User: The target is a bacterial DUF3846 domain-containing protein.

Target sequence: MTKALMIPTLTDQLPTIVEVNGLDGLQKAVEGFVEPVAGEDFTAWVNEEGKVKGMPFNPRADRFLHLAIPALSTWDCIVGPVIITGGADEDGEDTDISPELIERANEYLGLSLSL

Starting nanobody, numbered sequentially along the chain: QVQLVESGGGLVQAGGSLRLSCAASGRAISTYNVGWYRQAPGKQRELVAAISRTRYTIYGDFVKGRFTISRGNAKNTVYLQMNSLSVEDTAVYYCAANPGYRFSRRRLGEENLDYWGQGTQVTVSS

The two are predicted to dock like this:
Amino acid sequence: MTKALMIPTLTDQLPTIVEVNGLDGLQKAVEGFVEPVAGEDFTAWVNEEGKVKGMPFNPRADRFLHLAIPALSTWDCIVGPVIITGGADEDGEDTDISPELIERANEYLGLSLSL
Amino acid sequence: QVQLVESGGGLVQAGGSLRLSCAASGRAISTYNVGWYRQAPGKQRELVAAISRTRYTIYGDFVKGRFTISRGNAKNTVYLQMNSLSVEDTAVYYCAANPGYRFSRRRLGEENLDYWGQGTQVTVSS
């Protein structure tokens, strides 16, 4: 089980800290096959086919990722639900989201999450 | 600009093993997604294995657990361990890279790789 930040697409649902179980858990969270988006100390998981399937824009995930990954193109909009884990370890396994990243999410998105 | 140099190819008997290395220079390999591709005579180049900058992996369907891609970032190198080789694995093997932040099978088409090595020949004899 890996602790992760879940950012739902619809703004009437609050982001939450959840536990996910491996690839199946990640795929359930994004509602399809996953695509990793690399941050410095985290991995954001998005739906690989989100744009092709016409999933809606995710304003909070878009804001978070473009602030946390400054080199990410501003034209690369983030769609659909997003789930964020810590960076992969040396074996390529997912790690828990860090307290530091949660504090950044609170700052960027105006939240009060805690691990 | 990153430069990639493959090594470790050669002649091997069927059932044998080889370890290919992709050594990078000019830039840290850790900032790239890296893939191994192969091309047999008269065939199209195909994905063998890829590893993201954050160590997620994708394998071509024909690999079936026989090959393993890994990173040696301290040595600025990406490896392909190839076991249980057969004559069908005979090809030129290429290392390739891109600096993208997204990593998926659709983004690993050869047109999406910015940097390529010169290739190393692998020949599997029966």
């Amino acid at each position: 089980m890996t602790k992760a930040l879940m950012i739902p697409t619809l703004t009437d649902q609050l982001p939450t800290i959840v536990e996910v179980n491996g690839l199946d858990g990640l795929q359930k969270a994004v509602e399809g096959f996953v695509e990793p988006v690399a941050g410095e100390d985290f991995t954001a998981w998005v739906n690989e086919e989100g744009k092709v399937k016409g999933m809606p824009f995710n304003p909070r995930a878009d804001r978070f990722l473009h602030l946390a990954i400054p080199a990410l193109s501003t034209w690369d909009c983030i769609v659909g639900p997003v789930i964020i884990t810590g960076g992969a370890d040396e074996d390529g396994e997912d790690t828990d989201i860090s307290p530091e990243l949660i504090e950044r999410a609170n700052e960027y998105l105006g939240l009060s999450l805690s691990l | 600009q990153v430069q990639l140099v493959e090594s470790g190819g050669g002649l091997v008997q069927a059932g044998g093993s080889l370890r290919l290395s992709c050594a990078a220079s000019g830039r840290a390999i850790s900032t790239y997604n890296v893939g191994w591709y192969r091309q047999a005579p008269g065939k199209q180049r195909e994905l063998v294995a890829a590893i993201s900058r954050t160590r997620y992996t994708i394998y071509g369907d024909f690999v079936k657990g026989r090959f393993t891609i890994s990173r040696g970032n301290a040595k600025n190198t990406v490896y392909l361990q190839m076991n249980s080789l057969s004559v069908e694995d005979t090809a030129v093997y290429y290392c390739a890279a891109n600096p993208g932040y997204r990593f998926s099978r659709r983004r690993l088409g050869e047109e999406n790789l910015d940097y390529w090595g010169q290739g190393t020949q692998v020949t599997v004899s029966s």

Every structure and effect on binding here comes from computation, not experiment.

Is Y to F at position 56 of the binder bad news for binding?

Expert: No, predicted binding rises. In CDR2, Y56 touches target P36, T43, W45 and A88 and hydrogen-bonds to T43 and D94. F56 gives up those bonds and sits against target L23, V34, P36 and W45, a nonpolar patch that probably suits a ring without a hydroxyl. Binder T54 also gains contact with target T43, and binder R55 hydrogen-bonds to the target backbone at D89 and E90. This variant becomes the parent.

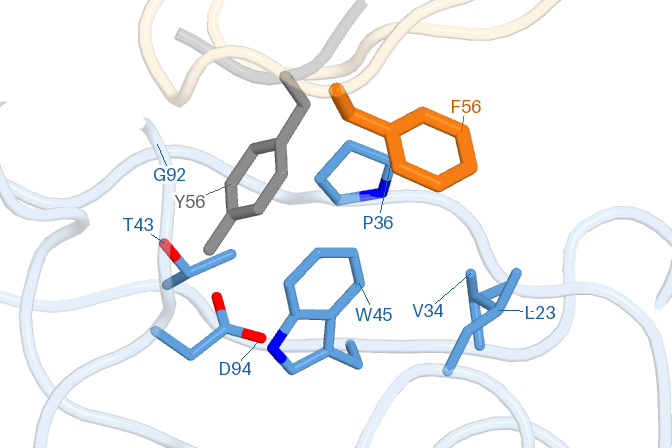
Y to F at position 56, with the old side chain gray, the new one orange and target residues including L23, V34, P36 and W45 blue. Dashes in these pictures mark polar contacts in a single prediction; the description keeps to bonds found in a majority of the models.

User: What's T to Y at position 54 likely to do to binding?

Expert: Likely diminish it sharply. Binder T54 fits against target A38 and T43, whereas the variant has no reliable predicted placement. There may be too little room for a ring. The parent stays.

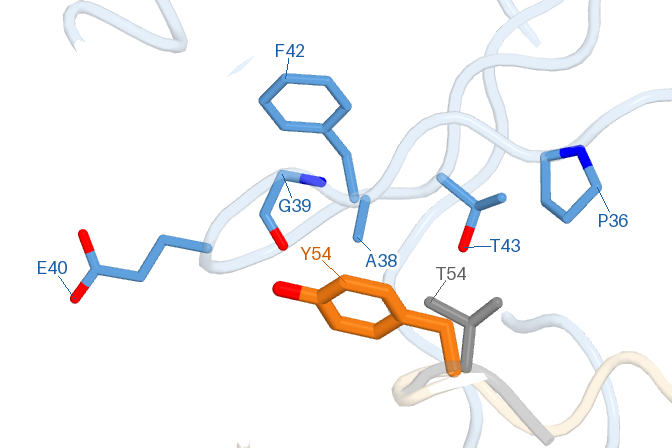
T to Y at position 54, overlaid on the parent's pose near target A38, F42 and T43.

User: Does R to K at position 107 make the binder stick better?

Expert: No, it makes predicted binding much worse. In CDR3, R107 forms a salt bridge with target E35, and with lysine no clear binding mode emerges. The charge is preserved, so arginine's reach or its broad hydrogen-bonding tip probably matters.

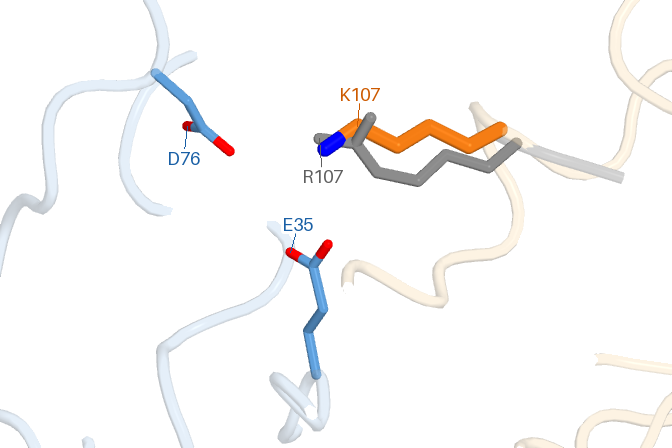
R to K at position 107, beside target E35 and D76.

User: Would binding be better or worse after R to W at position 102 and R to H at position 107?

Expert: Far worse, by prediction. Both arginines form salt bridges with target E35, and binder R102 also pairs with target D76. The variant cannot be placed with confidence. Losing positive charge is a plausible cause, though the two effects cannot be separated.

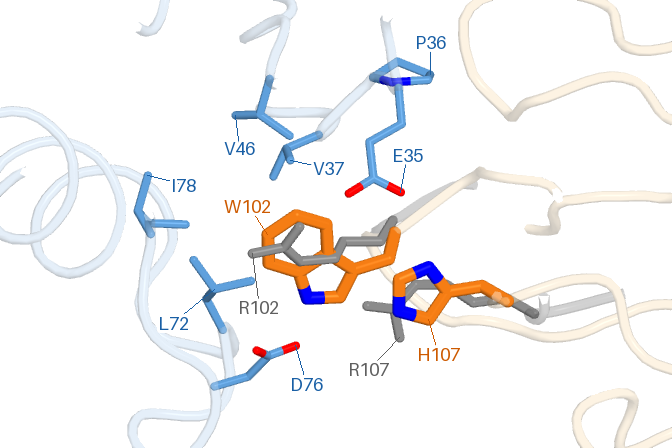
R to W at position 102 and R to H at position 107, near target E35 and D76.

User: Is the variant with T to V at position 54 and Y to F at position 101 predicted to improve on the parent?

Expert: Yes, an improvement, and both substitutions carry forward. Binder V54 keeps target A38 and trades T43 for P36. Binder F101 retains tyrosine's backbone hydrogen bond with target A38 and its contacts with I69 and A71, and adds L72. Elsewhere, binder R102 gains a hydrogen bond to the backbone of target C77, while binder R55 loses its bond to target D89. Better nonpolar packing may help, but this comparison cannot credit either substitution alone.

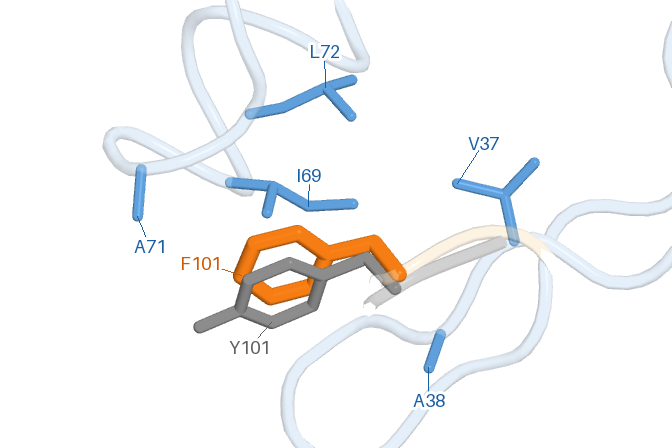
Y to F at position 101, with target A38, I69, A71 and L72.

User: Do R to I at position 53 and S to V at position 104 give the target a stronger partner?

Expert: No, a much weaker one is expected. Binder R53 rests on target A38, while binder S104 hydrogen-bonds to target E35 and touches E48. Valine's side chain cannot make that bond, but the variant's placement is uncertain and either substitution could be responsible.

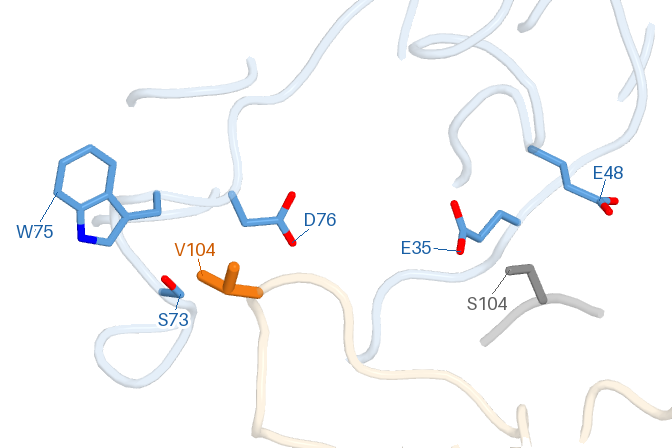
S to V at position 104, overlaid on the parent's pose near target E35 and E48.

User: Is V to T at position 54 bad news for binding?

Expert: No, good news: modelled binding rises, making this the new parent. Binder T54 keeps target A38 and returns from P36 to T43, where its hydroxyl may suit a more polar neighbor. This variant differs from the earlier parent with T54 and F56 only at position 101 and ranks above it, so F101 earns credit of its own.

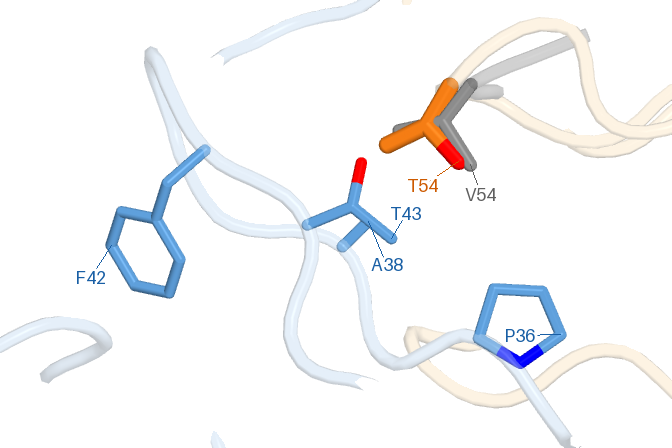
V to T at position 54, with target P36, A38 and T43.

User: What's R to V at position 102 likely to do?

Expert: Likely weaken binding greatly. Although binder R102 lies near the like charge of target K51, it forms salt bridges with target E35 and D76 and bonds to the C77 backbone. A short nonpolar side chain offers none of these, which may be why no convincing complex emerges.

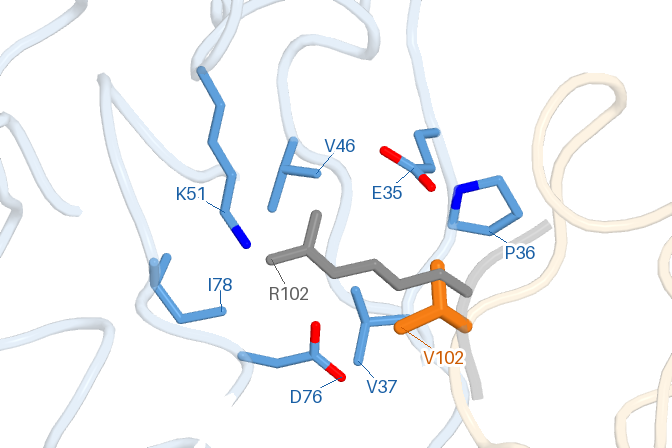
R to V at position 102, among target E35, K51 and D76.

User: Do T to A at position 54 and R to N at position 107 make the binder stick better?

Expert: No, predicted binding is far worse, with no dependable placement. Alanine has less surface than threonine to offer target A38 and T43, and neutral asparagine cannot replace the salt bridge to target E35. Either loss could contribute.

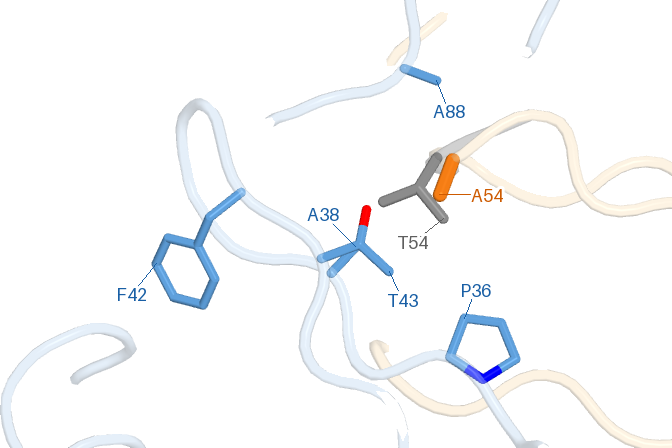
T to A at position 54, near target P36, A38 and T43.

User: Would the nanobody bind better or worse after S to Y at position 52?

Expert: Much worse, the prediction suggests. Binder S52 has no consistent contact with the target, and the variant's position is unresolved, so contacts do not explain this. Tyrosine might crowd the interface or disturb CDR2.

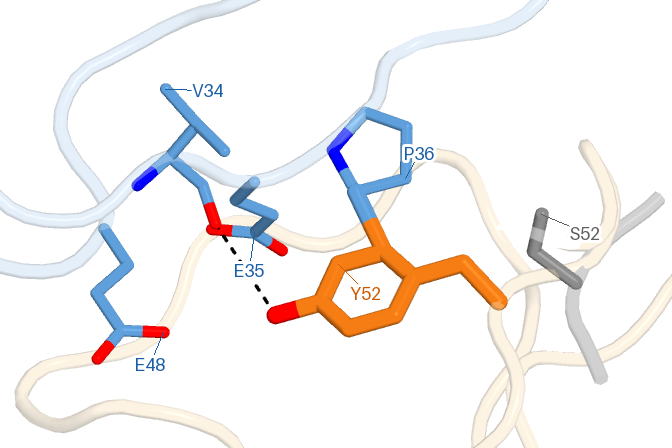
S to Y at position 52, with target V34, E35, P36 and E48.

User: Is combining F to W at position 56 with S to Y at position 104 predicted to improve on the parent?

Expert: No, it is a large step backward. Binder F56 nestles against target V34, P36 and W45, and binder S104 bonds to target E35. Both replacements are bigger, and the variant finds no well-defined fit. Crowding at either site is plausible.

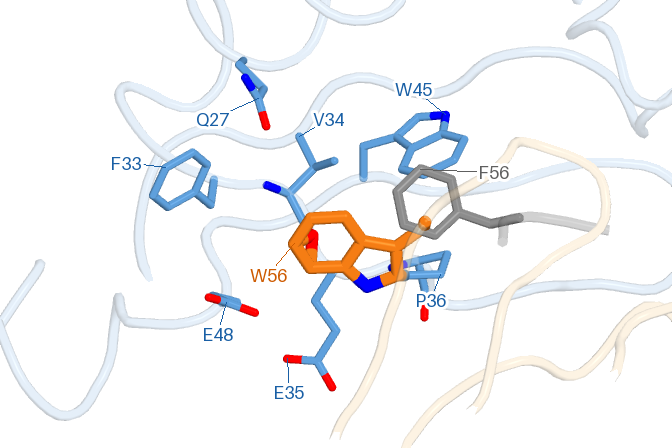
F to W at position 56, beside target V34, P36 and W45.

User: Do F to V at position 56 and R to Y at position 106 give the target a stronger partner?

Expert: No, a far weaker one as modelled, with no trustworthy arrangement. Valine removes the ring lying against target V34, P36 and W45, while binder R106 only grazes target E48 and E49. The ring is the more obvious loss, but charge near those glutamates could matter too.

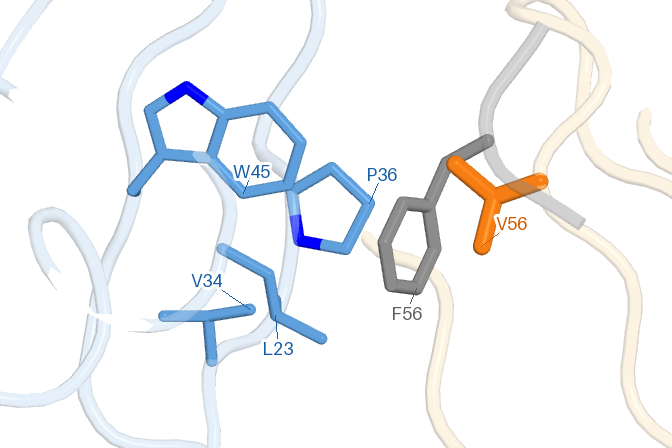
F to V at position 56, with target L23, V34, P36 and W45.

User: Are R to H at position 102 and F to D at position 103 bad news?

Expert: Yes, predicted binding suffers badly, and the new contacts are uncertain. Histidine is unlikely to preserve arginine's salt bridges with target E35 and D76. Binder F103 presses against target P36 and shares a backbone hydrogen bond with it, whereas aspartate would bring negative charge to that nonpolar contact. Both may hurt.

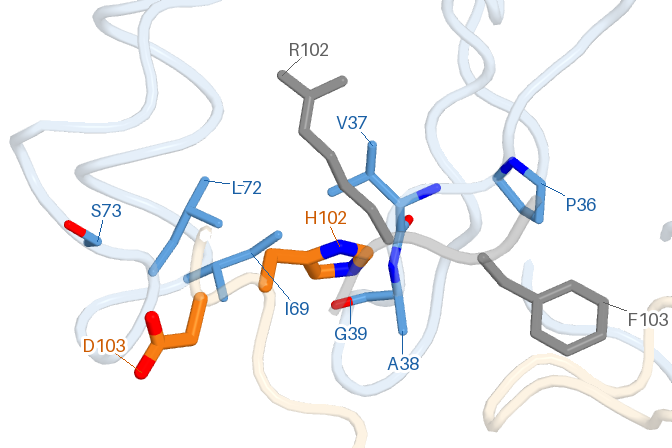
R to H at position 102 and F to D at position 103, overlaid on the parent's pose near target P36, V37 and L72.

User: What are F to W at position 101 and F to W at position 103 likely to do?

Expert: Likely diminish binding severely. The parent's phenylalanines make backbone hydrogen bonds with target A38 and P36, and binder F101 also meets target I69, A71 and L72. The variant has no clear docking position. Extra bulk at either site may push the backbones out of alignment.

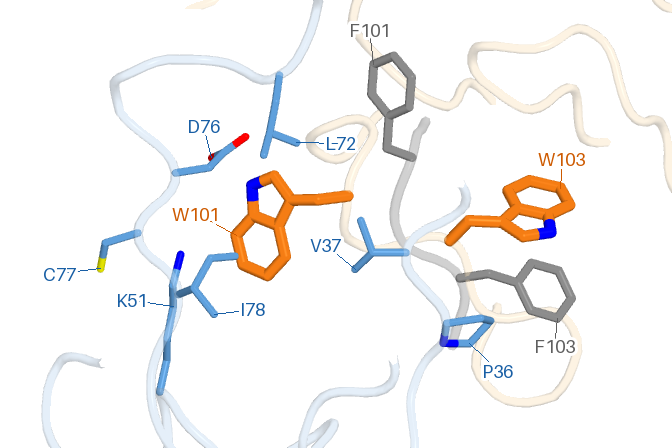
F to W at positions 101 and 103, near target P36, V37 and L72.

User: Does R to K at position 105 make the binder stick better?

Expert: No, computed binding is much worse. Arginine and lysine both merely brush target E48, yet the binder shifts on the target. That faint contact does not explain so large a drop.

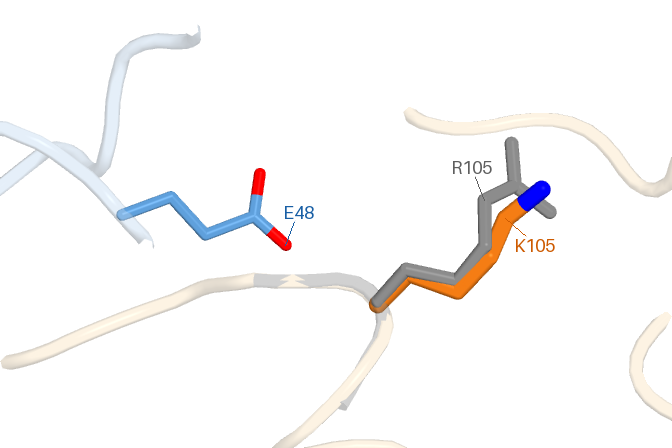
R to K at position 105, beside target E48.

User: Would binding be better or worse after R to E at position 102?

Expert: Far worse in the prediction, which leaves the complex unresolved. Glutamate puts negative charge where arginine pairs with target E35 and D76. Repulsion may add to the damage, but neutral valine also fares badly, suggesting that losing arginine's interactions is enough.

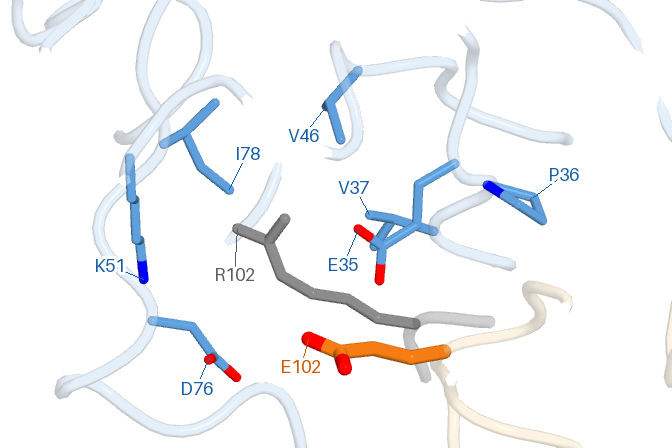
R to E at position 102, among target E35, K51 and D76.

User: Is R to S at position 107 predicted to improve on the parent?

Expert: No, it is a major step backward, without a reliable binding mode. Serine cannot form the salt bridge to target E35. Together with the lysine variant, this suggests that the site favors arginine's shape as well as its charge.

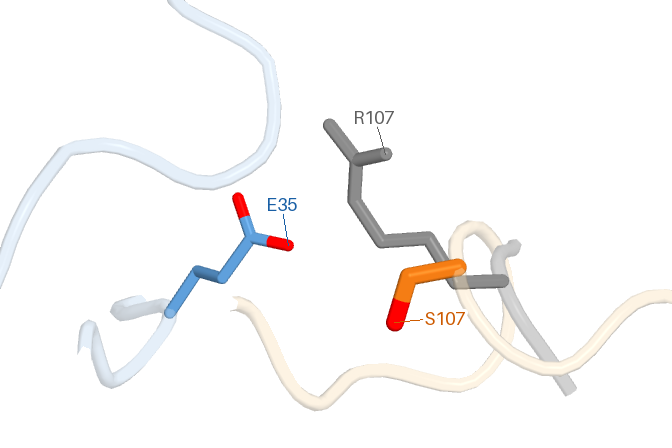
R to S at position 107, with target E35.

User: Do S to Y at position 52 and F to Y at position 101 give the target a stronger partner?

Expert: No, a much weaker one is predicted, and its placement is unclear. Binder Y101 returns a hydroxyl to the nonpolar patch of target I69, A71 and L72, where phenylalanine ranks higher. Binder S52 has no stable contact to lose, but tyrosine there is already very damaging alone and could account for the result.

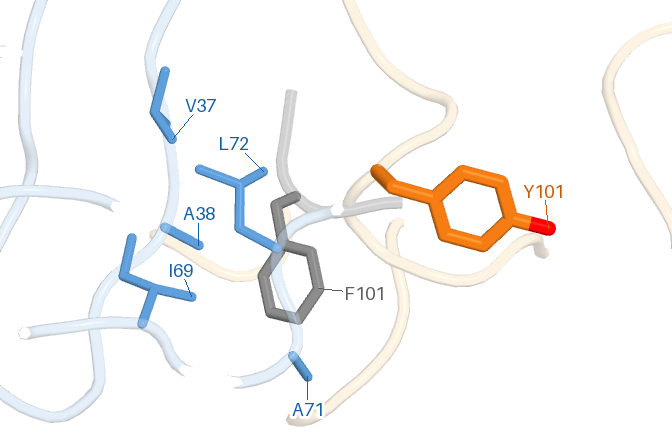
F to Y at position 101, overlaid on the parent's pose near target A38, I69, A71 and L72.

User: Which design ranks best, and what does this target want from a binder?

Expert: The best carries Y to F at position 56 and Y to F at position 101, with threonine restored at position 54. Its predicted binding is far better than the starting design's, and its interface is modelled with moderate confidence.

Best sequence: QVQLVESGGGLVQAGGSLRLSCAASGRAISTYNVGWYRQAPGKQRELVAAISRTRFTIYGDFVKGRFTISRGNAKNTVYLQMNSLSVEDTAVYYCAANPGFRFSRRRLGEENLDYWGQGTQVTVSS

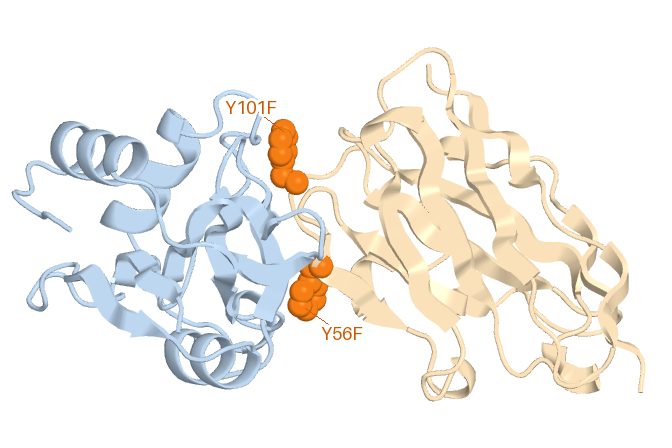
The final complex, with the target pale blue, the binder pale orange and the side chains that differ from the start as orange spheres.

The predictions favor phenylalanine on two nonpolar patches: binder F56 against target V34, P36 and W45, and binder F101 against target I69, A71 and L72. Binder F101 and F103 also pair their backbones with the target strand at A38 and P36.

Around target E35, they favor binder R102 and R107 for salt bridges and the small, polar S104 for a hydrogen bond, with R102 also reaching target D76. In CDR2, threonine is the best residue tried at position 54, flanked by R53 on target A38 and R55 in a salt bridge with target E90. Support for binder R53, F103 and S104 is less direct because they change only in paired substitutions, and R55 is never varied.

The predictions argue against tyrosine at binder positions 52 and 54, against enlarging F101 and F103 together, and against replacing R102, R105 or R107. At the last two, even lysine is expected to weaken binding sharply.